# Substitutions in a minibinder designed against a Microbulbifer tetratricopeptide repeat protein

The target was a tetratricopeptide repeat-containing protein from Microbulbifer.

Target sequence: MTNPIIARLRAQLDQGRDSPLLRFGLGSALFNEKAYGEAAEHLQLCVEQMPDHSAAWKLLGRSQLALGDYDRARKAFTSGLEVARMKGDKQVEREIEVFLRKADKLAGN

Starting binder sequence: SVREAIEAILDIIALYLLIKGAYESYMKGKNIKPENRKRAEREFREAQKFLKEDIKEGIKKLKEAIKRQ

All structures and binding effects described here were predicted by computation, and none was measured.

## 1. D11->E/A22->V

The first variant altered two residues in the binder's first helix: D11, which lay against target P4 and R8, and A22, which rested on target F24. With both substitutions, affinity was predicted to fall sharply, and the starting design remained the current lead.

E11 kept its neighbours and formed a salt bridge with R8, while V22 reached target L21 as well as F24. Farther away, binder N31 lost its backbone hydrogen bond to target K87. The branched valine may have shifted the helix, but the two substitutions were not tested separately.

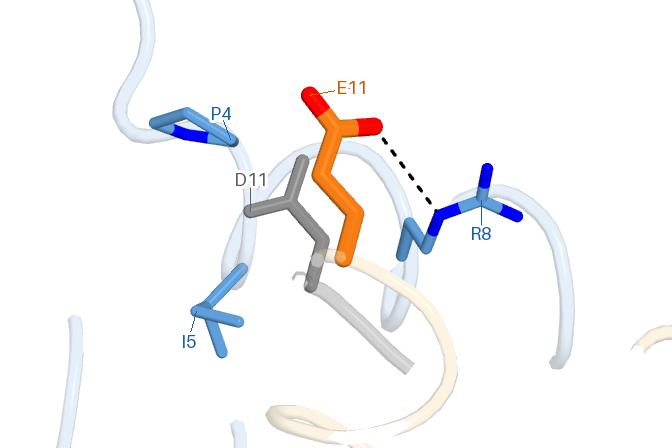
D11->E beside target P4, I5 and R8, with the old side chain in gray, the new one in orange and the target's residues in blue. Here and below, any dashes link polar atoms that lie close in one sampled model; only those that persist from model to model count as bonds in the text.

## 2. E43->L

Binder E43, in the second helix, only grazed target S19, P20, L21 and M50. When it was replaced with leucine, the binder was predicted to bind better, and this variant became the current lead.

L43 settled against P20 and L21. Binder F44 also came to rest on L21, and A22 gained a backbone hydrogen bond to target H53. Leucine probably suited this largely nonpolar patch better than a carboxylate, which is costly to remove from water.

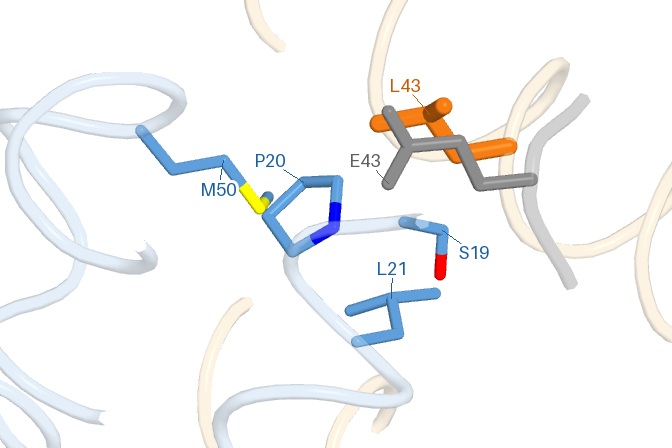
E43->L with target S19, P20, L21 and M50.

## 3. A14->R/Y26->F

In the first helix, binder A14 made marginal contact with target I5. Binder Y26 lay against target M50, D52 and H53, with a hydrogen bond to D52 and a backbone hydrogen bond to K87. Together, the substitutions rendered the binder less potent in the prediction, and neither was kept.

R14 leaned on I5. F26 retained the packing and the backbone bond but, lacking a hydroxyl, lost the bond to D52. Either a nonpolar ring beside that aspartate or a charged residue beside I5 could have been responsible.

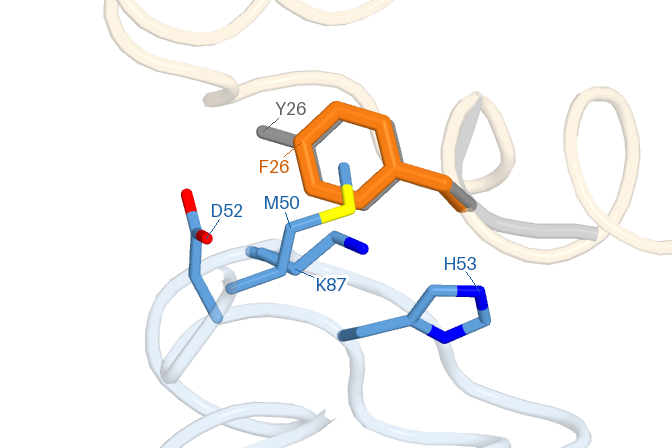
Y26->F with target M50, D52, H53 and K87.

## 4. N31->H

N31, in the loop between the binder's helices, rested against target K87, and their backbones were hydrogen-bonded. N31->H had no appreciable effect on predicted binding and was not adopted.

Histidine preserved both interactions. Because the hydrogen bond involved only main-chain atoms, it presumably depended more on the path of the loop than on the side chain.

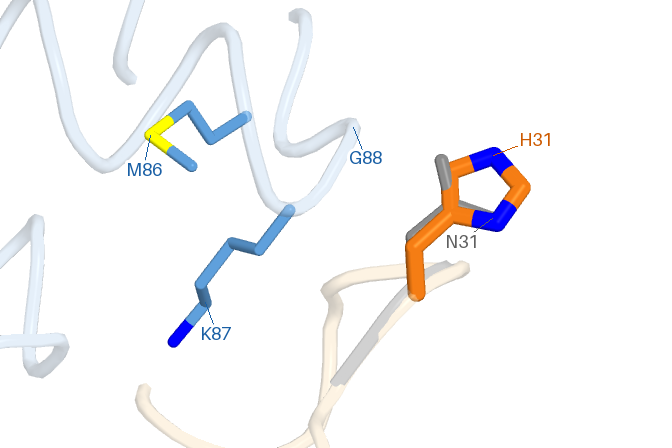
N31->H with target M86, K87 and G88.

## 5. S25->A/F50->N

Binder S25, in the first helix, sat loosely near target F24, H53, A55 and D89, while F50, in the second, lay against target R17. The computed verdict on the pair was improved binding, and both substitutions joined L43 in the current lead.

A25 remained at the fringe of H53, A55 and D89, N50 stayed against R17, and binder I12 lost contact with target R8. These contacts did not explain the gain. Alanine favors a helix more than serine does, and asparagine may suit a charged neighbour, but neither substitution could be credited alone.

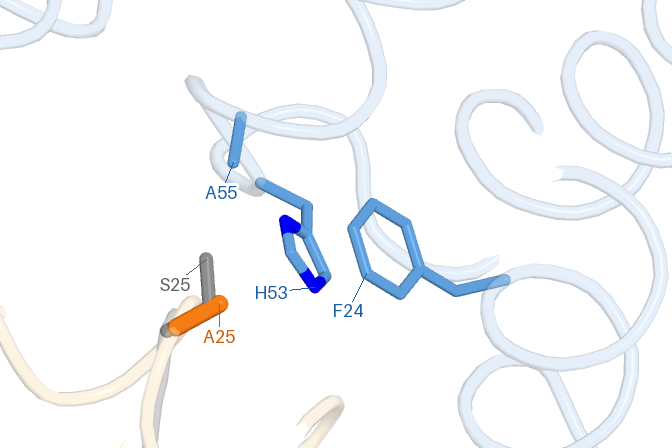
S25->A with target F24, H53 and A55.

## 6. I19->T

I19, in the binder's first helix, was in contact with target L22. Introducing threonine was predicted to lower binding, so isoleucine was retained.

T19 touched target L21 instead of L22. The smaller, more polar side chain probably covered this pair of leucines less effectively.

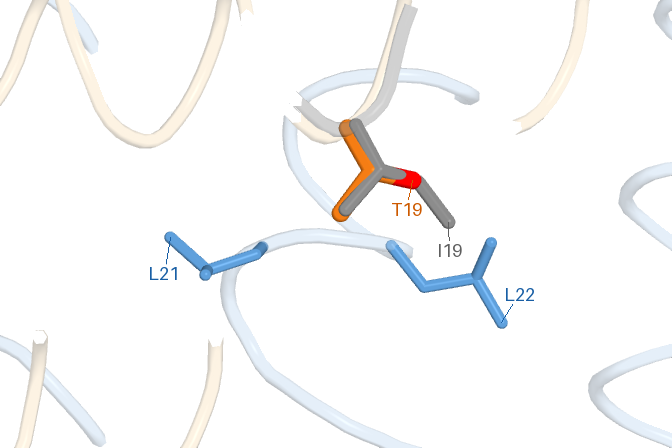
I19->T with target L21 and L22.

## 7. Y26->I

This variant changed only binder Y26, which contacted target M50, D52 and H53 and formed hydrogen bonds to D52 and, through the backbone, K87. With isoleucine in its place, affinity was expected to decrease, and the current lead was unchanged.

I26 kept the packing and the K87 bond but could not hydrogen-bond to D52. Binder N36 also lost its bond to D52, and A22 its backbone bond to target H53, although I19 gained contact with target L21. A plausible cost was that D52 lay beside a nonpolar side chain with nothing replacing its polar partners.

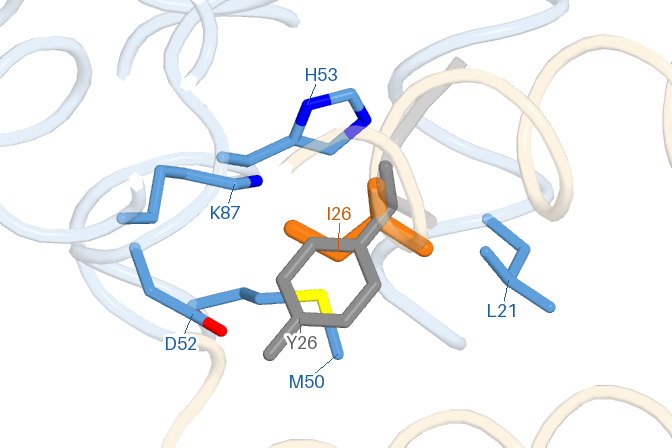
Y26->I with target L21, M50, D52, H53 and K87.

## 8. A22->Q

In the current lead, binder A22 rested on target L21 and F24 and made a backbone hydrogen bond to H53. When glutamine was substituted, the binder was predicted to bind about equally well, and alanine was kept.

Q22 retained only the F24 contact. Binder Y23 and L18 came away from target L21 and I5, respectively, and D11 lost a salt bridge with target R8. In exchange, binder I12 and L15 met R8, and N31 hydrogen-bonded to the backbone of target M86. The interface appeared to accommodate the flexible side chain by trading contacts.

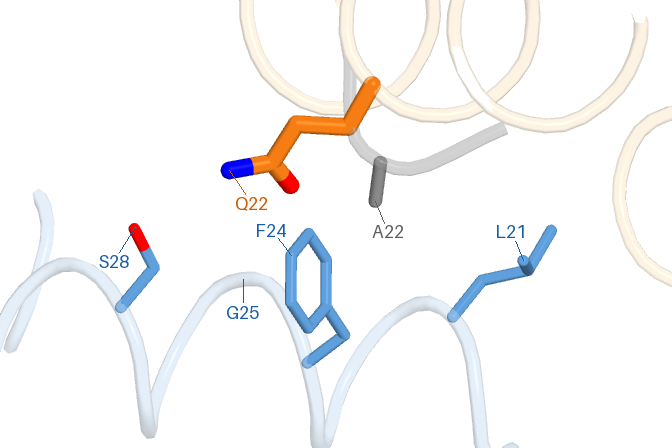
A22->Q with target L21, F24, G25 and S28.

## 9. L51->V

Binder L51, in the second helix, only brushed target Q12. L51->V rendered the binder neither more nor less potent in the prediction and was not carried forward.

V51 had no persistent contact with the target. Binder I12 and L15 gained contact with target R8, and A14 with target I5, while the salt bridge between D11 and R8 disappeared. Position 51 seemed too peripheral for this shortening to matter.

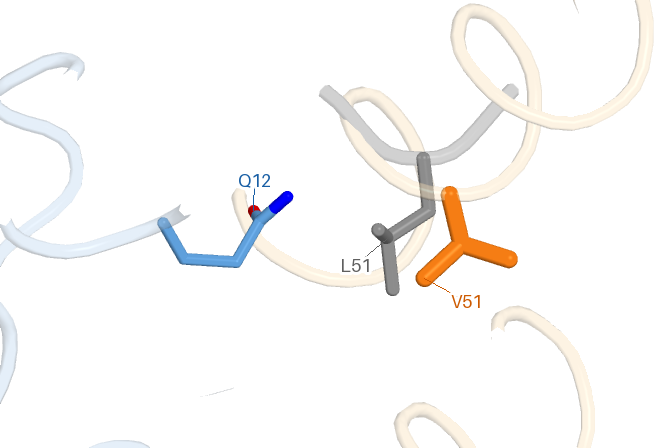
L51->V with target Q12.

## 10. R39->K

R39, in the binder's second helix, donated a hydrogen bond to the backbone of target Q49. R39->K made little difference to modelled binding, and arginine remained in the current lead.

K39 formed the same bond, suggesting that either long, positively charged donor could serve.

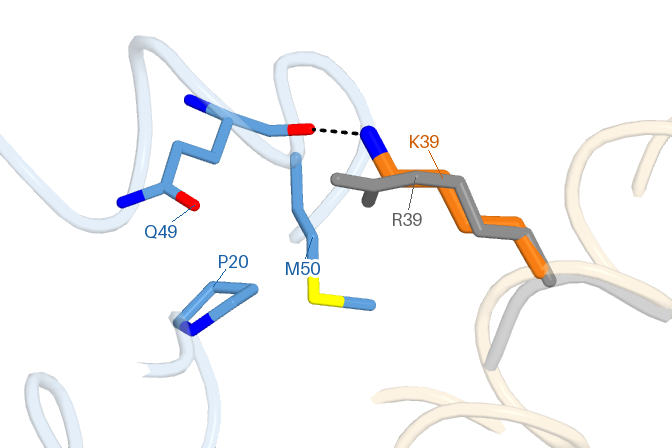
R39->K with target P20, Q49 and M50.

## 11. A22->L

Leucine was next placed at binder position 22, where alanine contacted target L21 and F24 and bonded through the backbone to H53. The computed verdict was much weaker binding, and the substitution was discarded.

L22 touched only F24, and the H53 bond was gone. Binder L18 left target I5, while N31 gained a hydrogen bond to the backbone of target M86. The tolerated glutamine had produced these changes too, so neither the contacts nor size alone explained the loss. Branched, nonpolar side chains may fit poorly here, which would also agree with the result for D11->E/A22->V.

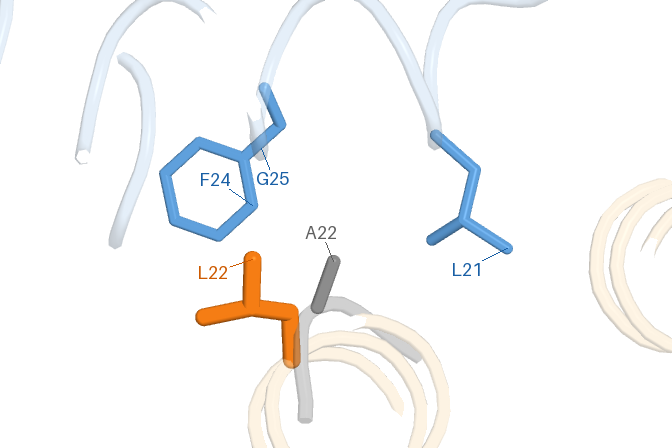
A22->L with target L21, F24 and G25.

## 12. Y23->F

Binder Y23, in the first helix, lay against target L21. Introducing phenylalanine was predicted to leave binding essentially intact, and the current lead was kept.

F23 maintained the contact, so the ring, rather than the hydroxyl, probably supplied the interaction.

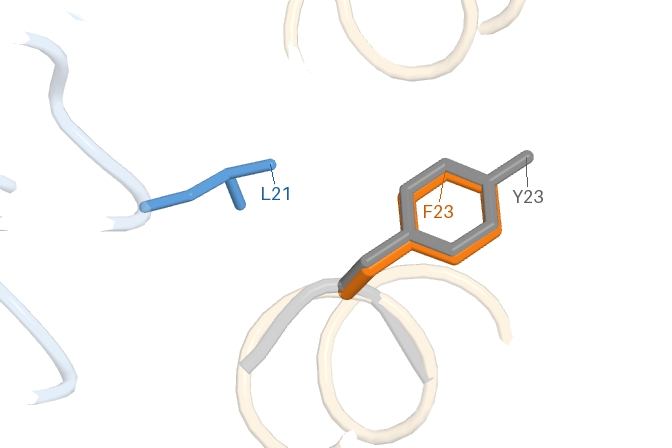
Y23->F with target L21.

## 13. L15->G

L15, in the binder's first helix, was nestled against target I5, L9 and Q12. With glycine at this position, affinity was predicted to increase, and the variant became the current lead.

G15 only grazed I5 and L9, but binder D11, I12 and A14 gained packing against target P4, R8 and I5, respectively. The salt bridge from D11 to R8 was lost, as was the packing of binder L18 on I5 and of N36 on target D52. Although glycine usually destabilizes helices, removing the leucine may have let this segment sit closer to the target's N-terminal helix.

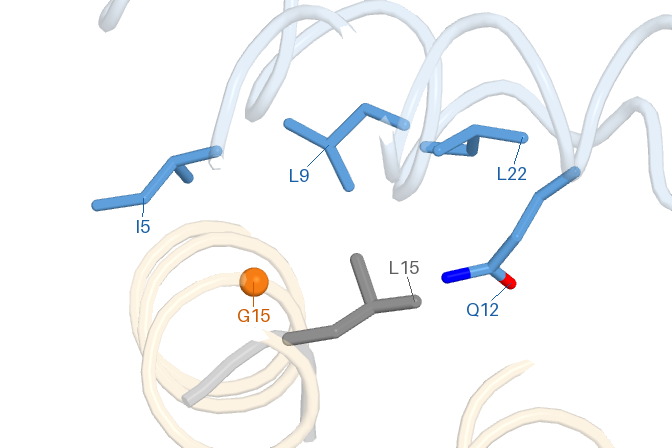
L15->G with target I5, L9, Q12 and L22.

## 14. Y26->N

Binder Y26 still lay against target M50, D52 and H53, with hydrogen bonds to D52 and, through the backbone, K87. When asparagine replaced it, the binder was expected to bind about as well as before, and tyrosine was retained.

N26 kept M50, H53 and the K87 bond but no longer reached D52. Binder N36 exchanged its hydrogen bond to D52 for packing, R39 formed a salt bridge with D52, L43 reached target M50, and L18 left target G25. The tyrosine's hydrogen bond was therefore apparently dispensable, perhaps because D52 found another partner and, unlike with isoleucine or phenylalanine, position 26 stayed polar.

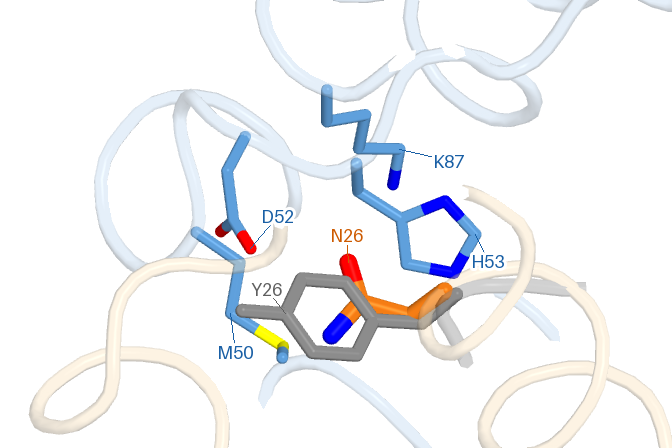
Y26->N with target M50, D52, H53 and K87.

## 15. A8->M/K28->L

In the binder's first helix, A8 made slight contact with target R8, and K28 with target D89 and Q91. The pair of substitutions left predicted potency about the same, and neither was adopted.

M8 lay against R8, while L28 merely skirted D89. Both positions probably sat at the rim of the interface, where added nonpolar surface offered little.

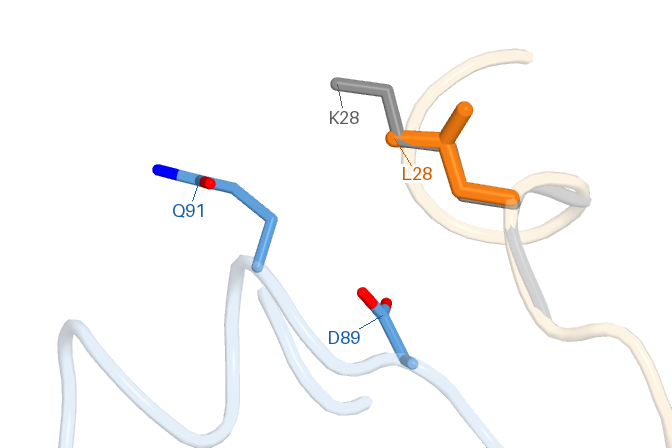
K28->L with target D89 and Q91.

## 16. K28->L/N36->K

Binder K28, marginally in contact with target D89 and Q91, was changed together with N36, a second-helix residue hydrogen-bonded to target D52. The combination had no clear effect on computed binding and was not kept.

L28 again only brushed D89. K36 lost the hydrogen bond and hardly met D52, despite their opposite charges. The N36 bond seemed expendable, possibly because binder Y26 remained to partner the aspartate.

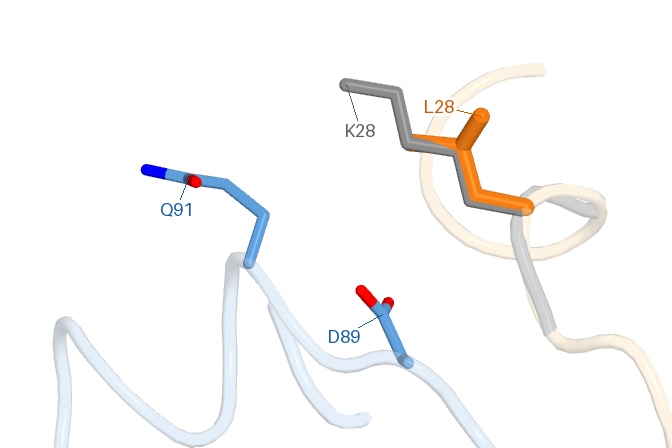
K28->L with target D89 and Q91.

## The best design and the preferences of the target

The best design carried L15->G/S25->A/E43->L/F50->N. It was predicted to bind far better than the starting design, with a confidently modelled interface.

Final binder sequence: SVREAIEAILDIIAGYLLIKGAYEAYMKGKNIKPENRKRAERLFREAQKNLKEDIKEGIKKLKEAIKRQ

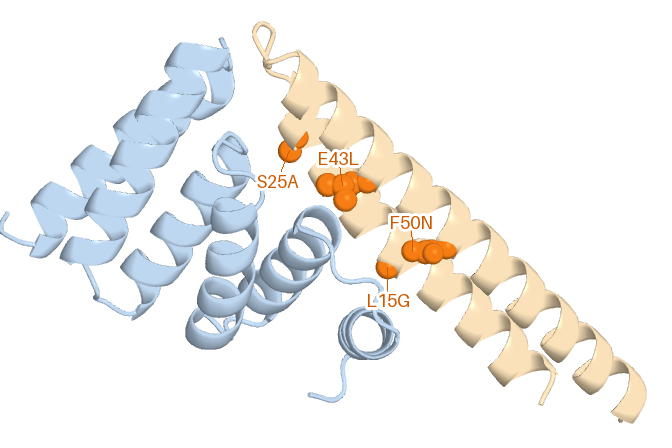
The final complex, with the target in pale blue, the binder in pale orange and the side chains that differ from the start as orange spheres.

The predictions favored nonpolar coverage of target P20, L21, L22 and F24. This came from isoleucine at binder position 19, alanine at 22, an aromatic ring at 23 and leucine, rather than glutamate, at 43. Along the target's N-terminal helix they favored glycine over leucine at 15, with binder D11, I12 and A14 against target P4, R8 and I5.

Around target D52, the predictions favored a side chain with a polar group at binder position 26, either tyrosine or asparagine. Arginine or lysine at 39 bonded to the backbone of target Q49, and binder loop residues 30 and 31 held target K87 through backbone hydrogen bonds. Target R17 was met by binder N50 and by salt bridges from E53 and D54, although the acidic residues were never varied and N50 was favored only in combination with A25. The substitutions tried at binder positions 8, 28, 31, 36 and 51 made little predicted difference.

The predictions argued against threonine at 19, isoleucine at 26 and especially leucine at 22, and against the pairs D11->E/A22->V and A14->R/Y26->F. Overall, they favored side chains matched to the local shape and polarity of the target over added bulk.